The target is a Clan AA aspartic protease from Synechococcaceae, possibly a single domain of it.

Target sequence: MGLIHASVQLLNPSNPDVQGLDVSALADSGAVHLCIPEHVALQLQLRELERREVVLADGRRRSVPYMGPVEVRFANRRCFTGAMVLGDEVLLGAIPMEDMDLVLQPQFQKLSVNPANPNLPLSVAK

Starting antibody Fv, numbered sequentially along each chain: VH: EVQLVQSGAEVKKPGESLRISCKGSGYTFTDFYIEWVRQMPGKGLEWMGDIDPGNSGPTYSPSFQGHVTISADKSISTAYLQWSSLKASDTAMYYCARSEGESVPFFAYWGQGTLVTVSS VL: DIVMTQTPLSLPVTPGEPASISCKSSQSLKHPFFPNDFLTWYLQKPGQSPQLLIYWVSKRASGVPDRFSGSGSGTDFTLKISRVEAEDVGVYYCQNFLTQLHTFGQGTKLEIK

Co-folded model of the target and the binder:
């Protein structure tokens, strides 16, 4: 049972002049949001939407930027989200995975499009 | 300069196969979606589907899923729209398009169109 | 699926007069992280490919005259031409791009009468 990394693309949908990034993301259903390192946020030229407090693993509280908007692409799926700016790697949390209708397949160590809906994500109104 | 150049007009019979092309130039082909749009004679625009040539397989409008195949060959910067068995109702103008930026699909660049005529 | 409904479908206009085209979506085109709704307008002049006219509801594409303006929010959007000119003849389409299904409206044919 290892960590699941997936190749995703991150883009800034608010600025057509900004080049998108191909990154390896840790797919982590234990995380809620997309998390990105500061250098990724700078390359994407994201703007701060708000600040949020997070509780670090050692219990300390830290105020971090919540930046965006970010477009996330995986396979034939995409979503629009904000991102927490912290840490050294891209984390793909539960919200973007659910929005894109993705499933974790730990037995194959991969992230996949939900095979029940291969063409378009299932969109459920609340 | 960004350009999308489509293959020439086609006259076909029902049941025949066809592949039409859209060649992108003046930009990094793998960075942008290619969109396909149908316009039947005297009718409006219909989004058919798209493809990200650098990252993923295609997405289709439900109206076209199973009827057409969208693909790309990034080595020659070309996207394709393909039918295995044409119908008379496939008679239409087909456009390819690309967004202005790498993200959100404001279809800023359009090919010249490919007229497909399917008749017996 | 988001359905885009345009009215009117045909719009005869005297040159120099204003024109207004409505586009309604079956679902809101808002996203909480974006200041603008996901609505785009295109113009297809006779015998030509479509061209981008207005994006993000109200932003004019490069080279589009300022007599064109877009407004609206949520499910109700409007394209206005303050003074119609002969070169404005064609079919106007709205399009949703909020979802991966990028549906067009039926089109509004603007004609000089």
């Amino acid at each position: 049972m290892g960590l699941i990394h997936a190749s995703v693309q991150l883009l800034n949908p608010s600025n057509p002049d900004v080049q998108g990034l191909d990154v390896s993301a840790l797919a982590d259903s234990g995380a809620v949001h997309l998390c990105i390192p500061e250098h990724v946020a700078l390359q994407l030229q994201l703007r701060e939407l708000e600040r949020r407090e997070v509780v670090l693993a050692d219990g300390r509280r830290r105020s971090v930027p919540y930046m965006g908007p970010v477009e996330v692409r995986f396979a034939n799926r995409r979503c629009f989200t904000g991102a927490m700016v912290l840490g050294d790697e891209v984390l793909l949390g539960a919200i973007p995975m659910e929005d894109m209708d993705l499933v974790l397949q730990p037995q194959f160590q991969k992230l996949s499009v939900n095979p029940a809906n291969p063409n378009l994500p299932l969109s459920v109104a609340k | 300069e960004v350009q999308l150049v489509q293959s020439g007009a086609e006259v076909k019979k029902p049941g025949e196969s066809l592949r039409i092309s859209c060649k992108g130039s003046g930009y990094t082909f793998t960075d942008f979606y290619i969109e396909w749009v149908r316009q039947m004679p005297g009718k409006g625009l219909e989004w058919m589907g798209d493809i990200d040539p650098g990252n993923s397989g295609p997405t289709y409008s439900p109206s076209f899923q199973g009827h057409v195949t969208i693909s790309a060959d990034k080595s020659i910067s070309t996207a394709y729209l393909q039918w295995s068995s044409l119908k008379a109702s496939d008679t239409a103008m087909y456009y390819c398009a690309r967004s202005e930026g790498e993200s959100v699909p404001f279809f800023a660049y359009w090919g010249q169109g490919t007229l497909v005529t399917v008749s017996s | 699926d988001i359905v885009m409904t345009q009215t009117p479908l045909s719009l005869p206009v005297t040159p120099g007069e204003p024109a207004s085209i409505s586009c309604k979506s079956s679902q809101s085109l808002k996203h909480p992280f974006f200041p603008n709704d996901f609505l785009t307008w295109y113009l297809q002049k006779p015998g030509q490919s479509p061209q981008l006219l207005i994006y993000w509801v109200s932003k004019r594409a490069s080279g589009v005259p300022d007599r064109f303006s877009g407004s609206g929010s949520g499910t109700d959007f409007t394209l206005k031409i303050s003074r119609v000119e002969a070169e404005d003849v064609g079919v106007y389409y709205c399009q949703n791009f909020l979802t991966q299904l990028h549906t067009f409206g039926q089109g509004t044919k603007l004609e000089i009468k």

All structures and binding effects described here are computed predictions rather than measurements.

## Step 1: heavy 102

The swap is heavy Glu102→Gln, in CDR-H3. The glutamate lies against target Gln19 and hydrogen-bonds to the backbone of target Gly20, while its own backbone bonds to target Arg73.

The variant is more likely to bind, by the model, and becomes the incumbent. Glutamine keeps both bonds and leans on target Leu11 instead of Gln19, while heavy Val104 loses target Pro13. A neutral amide probably suits a leucine and a backbone partner better than a charge does.

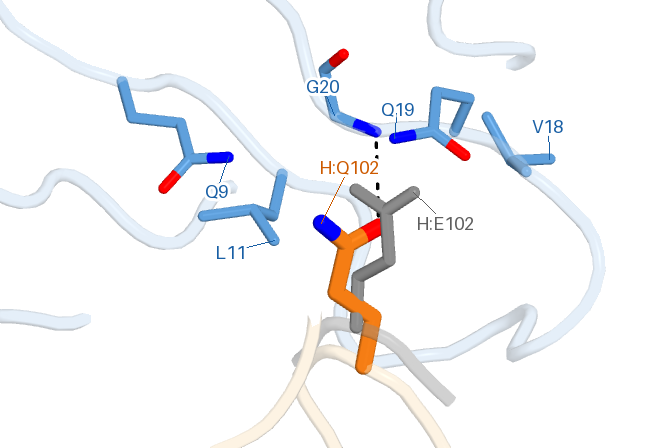
Heavy Glu102→Gln near target Leu11, Gln19 and Gly20, with the old side chain gray, the new one orange and target residues blue. Here and below, any dashes link polar atoms that lie close in one sampled model; a bond that most other predictions lack is treated as absent in the text.

## Step 2: heavy 103

Heavy Ser103→Trp changes the next CDR-H3 residue, which touches target Leu11 and Pro13 and hydrogen-bonds to target Glu71.

The swap is predicted to diminish binding sharply and is dropped. No reliable pose emerges, but the indole is plausibly too bulky for serine's niche.

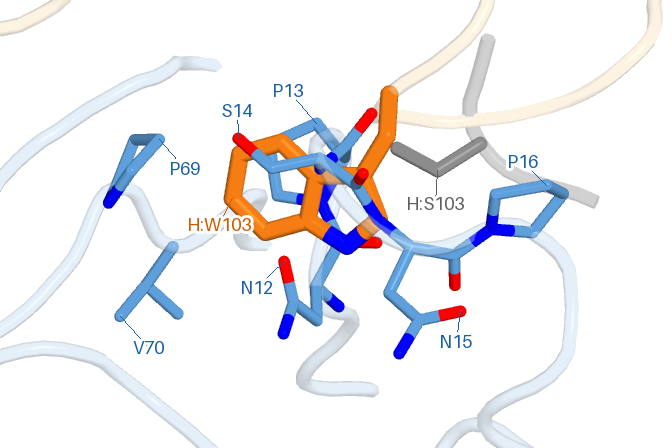
Heavy Ser103→Trp laid onto the earlier design's pose, near target Asn12, Pro13 and Pro16.

## Step 3: heavy 108

Heavy Ala108→Gly removes a CDR-H3 methyl group that has no consistent contact with the target.

The variant is about level by the score, so the incumbent stays. Glycine makes no lasting contact either, which likely explains the indifference.

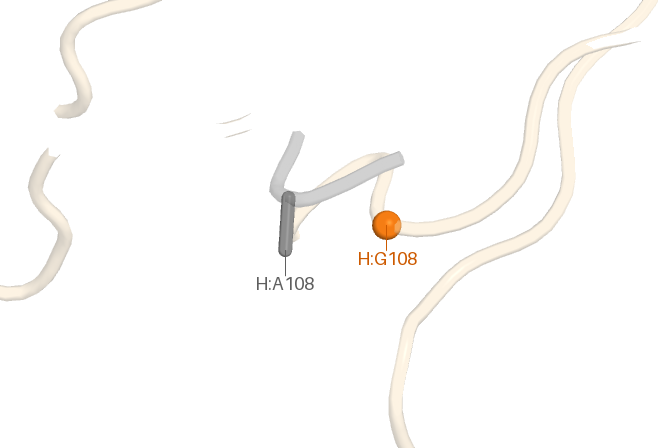
Heavy Ala108→Gly, with no target residue near enough to draw.

## Step 4: heavy 31 and 58

This step combines heavy Asp31→Asn/Pro58→Ile. The CDR-H1 aspartate grazes target Gln19, and the CDR-H2 proline bonds through its backbone to target Asn76.

The pair is superior by the score, and both swaps carry forward. The two positions keep their contacts. Heavy Asn55 gains a hydrogen bond to the target Ala75 backbone, the heavy Ser103 backbone gains one to target Arg73, and heavy Ser56 stops resting on Ala75. The loops may settle better, but neither swap can be credited alone.

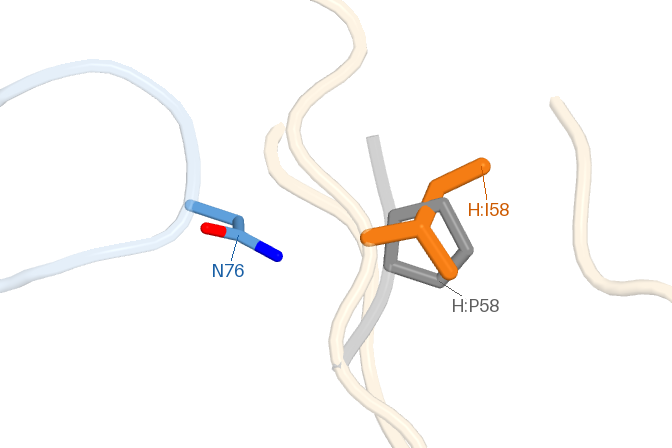
Heavy Pro58→Ile beside target Asn76.

## Step 5: heavy 54

Heavy Gly54→Arg adds a long, positive side chain at a CDR-H2 position with no stable target contact.

This is predicted to boost binding, giving a new incumbent. The arginine lies along target Gln9, hydrogen-bonds to it and forms a salt bridge with target Asp22. Its reach and charge apparently recruit a strand surface that glycine leaves unused.

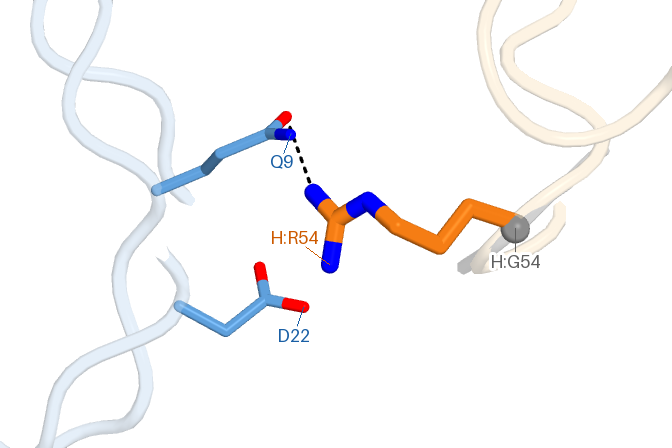
Heavy Gly54→Arg with target Gln9 and Asp22.

## Step 6: light 97

In CDR-L3, light Phe97→Thr replaces a residue whose backbone hydrogen-bonds to target Arg78.

By the model, the variant is far less likely to bind, and it is discarded. Threonine only brushes Arg78. Heavy Gln102 gains target Leu11, but CDR-H3 loses its bond to target Gly20, one bond to Arg73 and its contact with Phe80. The ring may therefore brace neighboring loops from within the antibody.

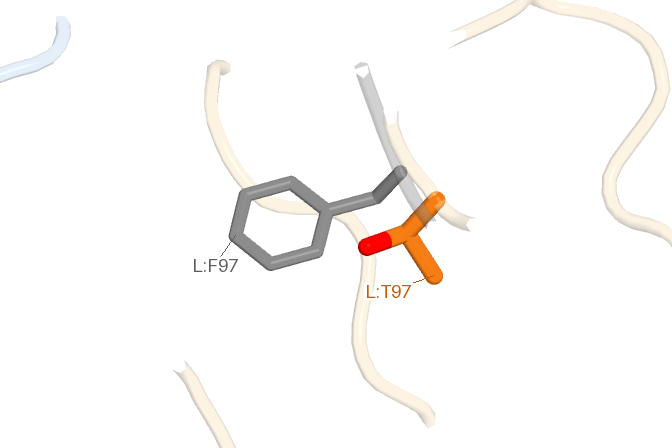
Light Phe97→Thr, with no target residue in drawing range.

## Step 7: heavy 103

Heavy Ser103→Tyr puts a phenol in place of the serine that touches target Leu11 and Pro13 and bonds to Glu71 and Arg73.

The result is greatly inferior by the score, and serine stays. Tyrosine spreads onto target Asn12, Pro16 and Val18 and bonds to the backbones of Val18 and Gly20. However, the Glu71 and Arg73 bonds vanish, heavy Val104 leaves target Phe80, and light Leu98 loses its bond to target Arg78. The added loop contacts seem a poor trade for these strand contacts.

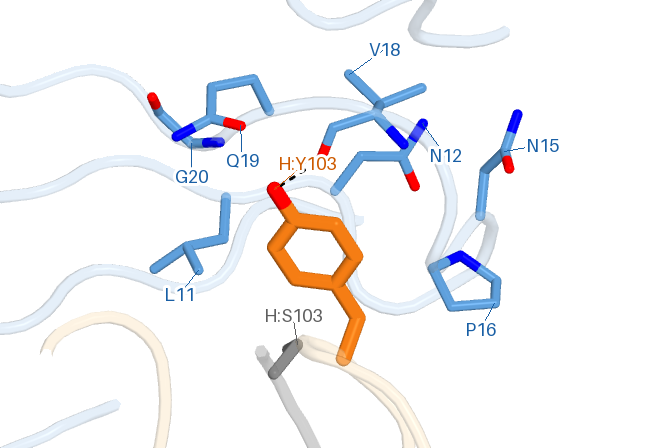
Heavy Ser103→Tyr among target Leu11, Asn12, Pro16, Val18 and Gly20.

## Step 8: heavy 58 and 104

The swaps are heavy Ile58→Asn/Val104→Gln. The isoleucine's backbone bonds to target Asn76, and the CDR-H3 valine rests against target Phe80.

Together they are predicted to diminish binding greatly, and neither is kept. Asn58 preserves its bond, but Gln104 moves to target Pro16, and heavy Gln102 and Ser103 lose their bonds to target Gly20 and Arg73. A polar group facing Phe80 could be displacing CDR-H3, though the swaps are not tested separately.

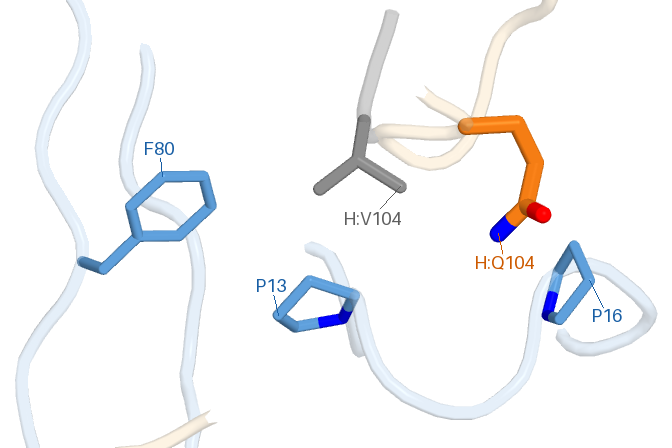
Heavy Val104→Gln near target Pro13, Pro16 and Phe80.

## Step 9: heavy 54 and 55

Heavy Arg54→Gly/Asn55→Ser shortens two CDR-H2 residues. The arginine engages target Gln9 and Asp22, and the asparagine bonds to the target Ala75 backbone.

The model makes this design much less likely to bind, so the incumbent holds. Glycine has no steady partner, and serine only skims Ala75. Light His31 also loses its bond to target Phe80, and light Leu101 leaves target Val124. Step 5 suggests that losing arginine accounts for some of the cost, while serine's share is unknown.

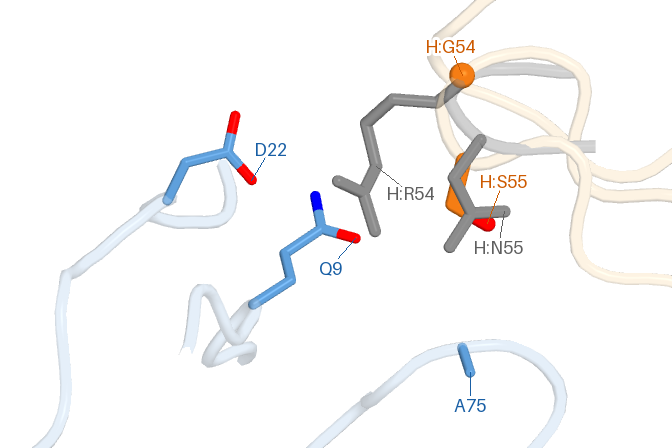
Heavy Arg54→Gly/Asn55→Ser with target Gln9, Asp22 and Ala75.

## Step 10: heavy 103

Heavy Ser103→Val puts a small, branched hydrocarbon at the position that bonds to target Glu71 and Arg73.

Far inferior by the score, the variant is set aside. Valine touches target Leu11, Asn12, Pro13 and Pro16 but makes neither bond, and heavy Val104 again leaves target Phe80. New heavy framework contacts with target Asn119 do not compensate. Since even a modest side chain fares badly, serine's hydroxyl probably matters along with its size.

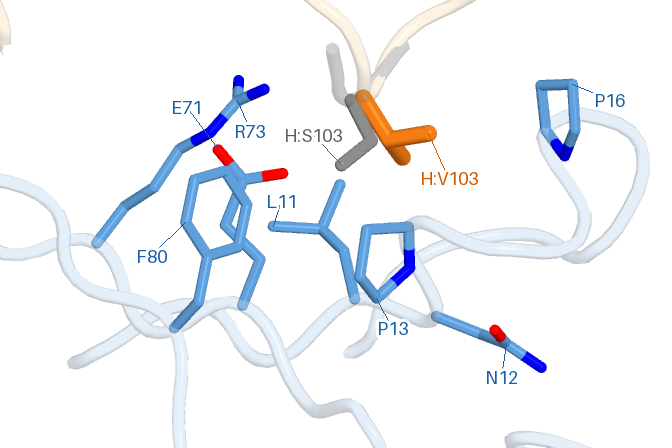
Heavy Ser103→Val near target Leu11, Pro13, Glu71 and Arg73.

## Step 11: light 102

Light His102→Tyr exchanges rings at a CDR-L3 position in slight contact with target Arg78.

Predicted binding is essentially unchanged, and histidine is retained. Tyrosine is just as peripheral to Arg78, so the choice of ring seems to matter little.

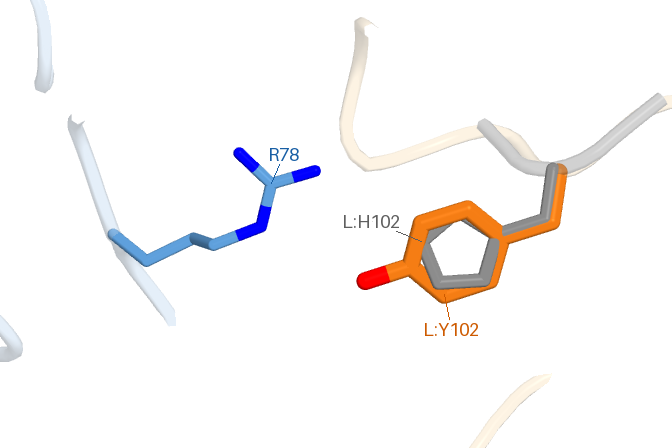
Light His102→Tyr beside target Arg78.

## Step 12: heavy 31

Heavy Asn31→Trp enlarges the CDR-H1 residue that grazes target Gln19.

The variant is about as likely to bind, by the model, and is not adopted. Tryptophan makes fuller contact with Gln19, but covering this polar loop residue apparently adds little.

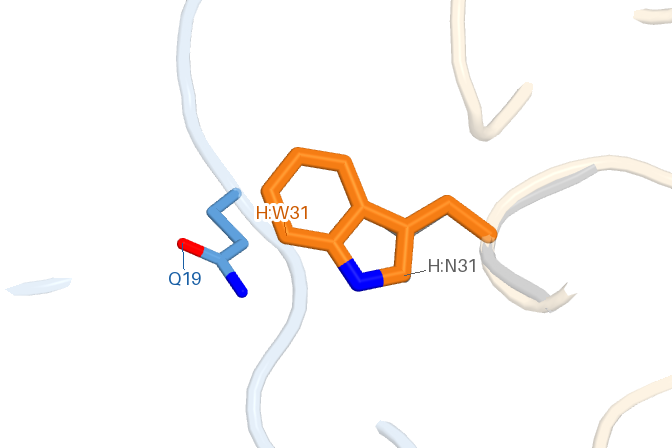
Heavy Asn31→Trp beside target Gln19.

## Step 13: heavy 57 and light 33

This step pairs heavy Gly57→Arg/light Phe33→Ile. The CDR-H2 glycine sits at the fringe of target Ala75 and Asn76, while the CDR-L1 phenylalanine spans target Leu49, Tyr66, Thr81 and Gly82.

A large drop in binding is predicted, and both swaps are discarded. The complex has no dependable pose. Arginine might crowd the target loop, or isoleucine might cover too little of the ring's patch, and the two effects cannot be separated.

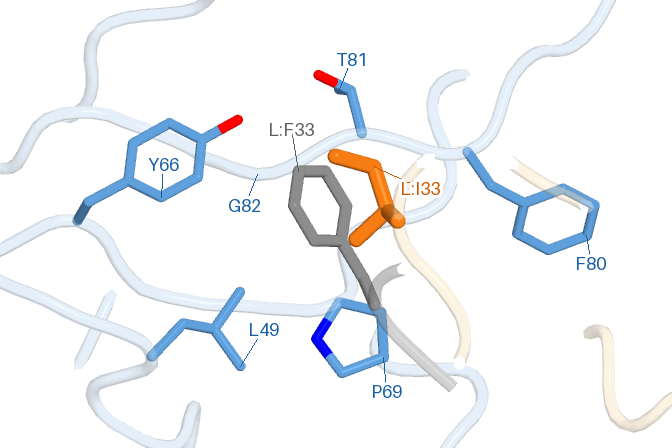
Light Phe33→Ile near target Leu49, Tyr66, Thr81 and Gly82.

## Step 14: heavy 54 and 103

Heavy Arg54→Gln/Ser103→Gln alters the partner of target Gln9 and Asp22 together with the partner of target Glu71 and Arg73.

The design is much inferior by the score, leaving the incumbent in place. Its pose is uncertain. Glutamine cannot form arginine's salt bridge and may be too long for serine's site, so either swap could contribute.

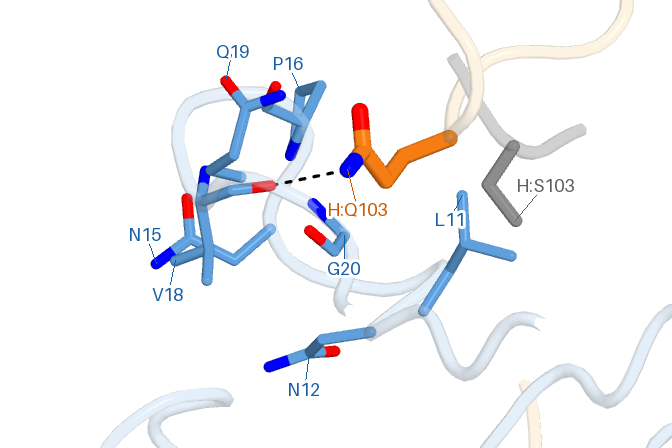
Heavy Ser103→Gln near target Leu11, Asn12, Pro16 and Val18.

## Step 15: light 101

Light Leu101→Tyr replaces a CDR-L3 side chain that nestles against target Val124.

The swap is predicted to diminish binding substantially and is not kept. Tyrosine loses Val124 and only glances off target Leu120. Its longer, rigid ring probably fits this nonpolar spot less well than leucine.

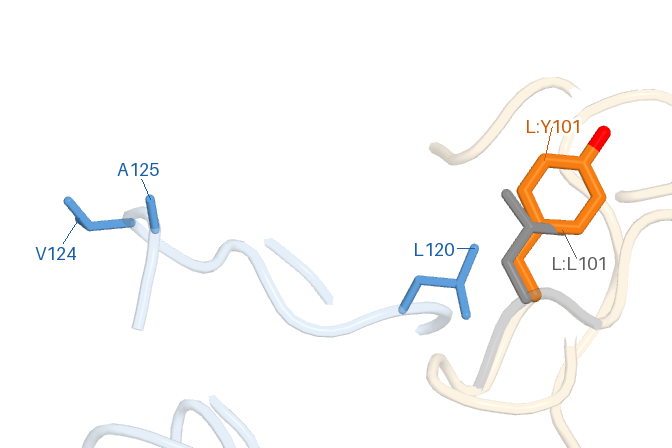
Light Leu101→Tyr near target Leu120 and Val124.

## What the target wants

The best design comes from step 5 and carries heavy Asp31→Asn/Gly54→Arg/Pro58→Ile/Glu102→Gln. It is far more likely to bind than the start, by the model, and its interface is confidently predicted.

Final sequence: VH: EVQLVQSGAEVKKPGESLRISCKGSGYTFTNFYIEWVRQMPGKGLEWMGDIDPRNSGITYSPSFQGHVTISADKSISTAYLQWSSLKASDTAMYYCARSEGQSVPFFAYWGQGTLVTVSS VL: DIVMTQTPLSLPVTPGEPASISCKSSQSLKHPFFPNDFLTWYLQKPGQSPQLLIYWVSKRASGVPDRFSGSGSGTDFTLKISRVEAEDVGVYYCQNFLTQLHTFGQGTKLEIK

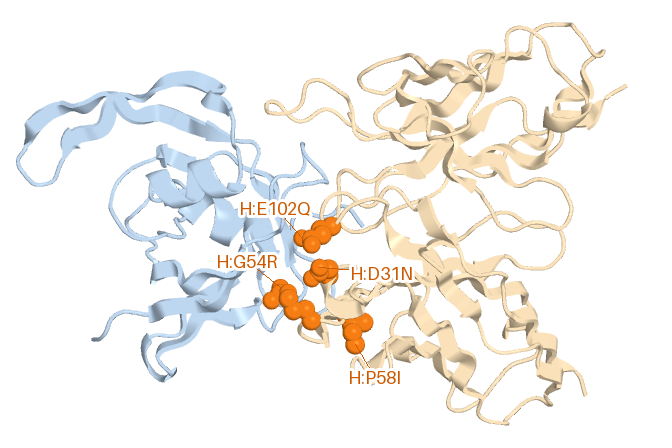
The final complex, with the target pale blue, the binder pale orange and side chains that differ from the start as orange spheres.

On the heavy chain, the predictions favor arginine at 54 for target Gln9 and Asp22, a neutral amide at 102 beside target Gly20, and serine's small hydroxyl at 103 for target Glu71. They also support keeping Asn55 by target Ala75 and the nonpolar Val104 on target Phe80, although these are changed only in pairs.

On the light chain, they favor phenylalanine at 97 and leucine at 101, the latter against target Val124. In the modelled interface, light His31, Phe34 and Phe38 gather around target Phe80, light Phe33 covers the patch by target Tyr66, and light 97 to 100 hydrogen-bond to target Arg78.

The predictions argue against bulk or a purely nonpolar side chain at heavy 103, removing the charge at heavy 54, and trading existing hydrogen bonds for more surface contact. The single swaps at the peripheral heavy 31, heavy 108 and light 102 make little predicted difference.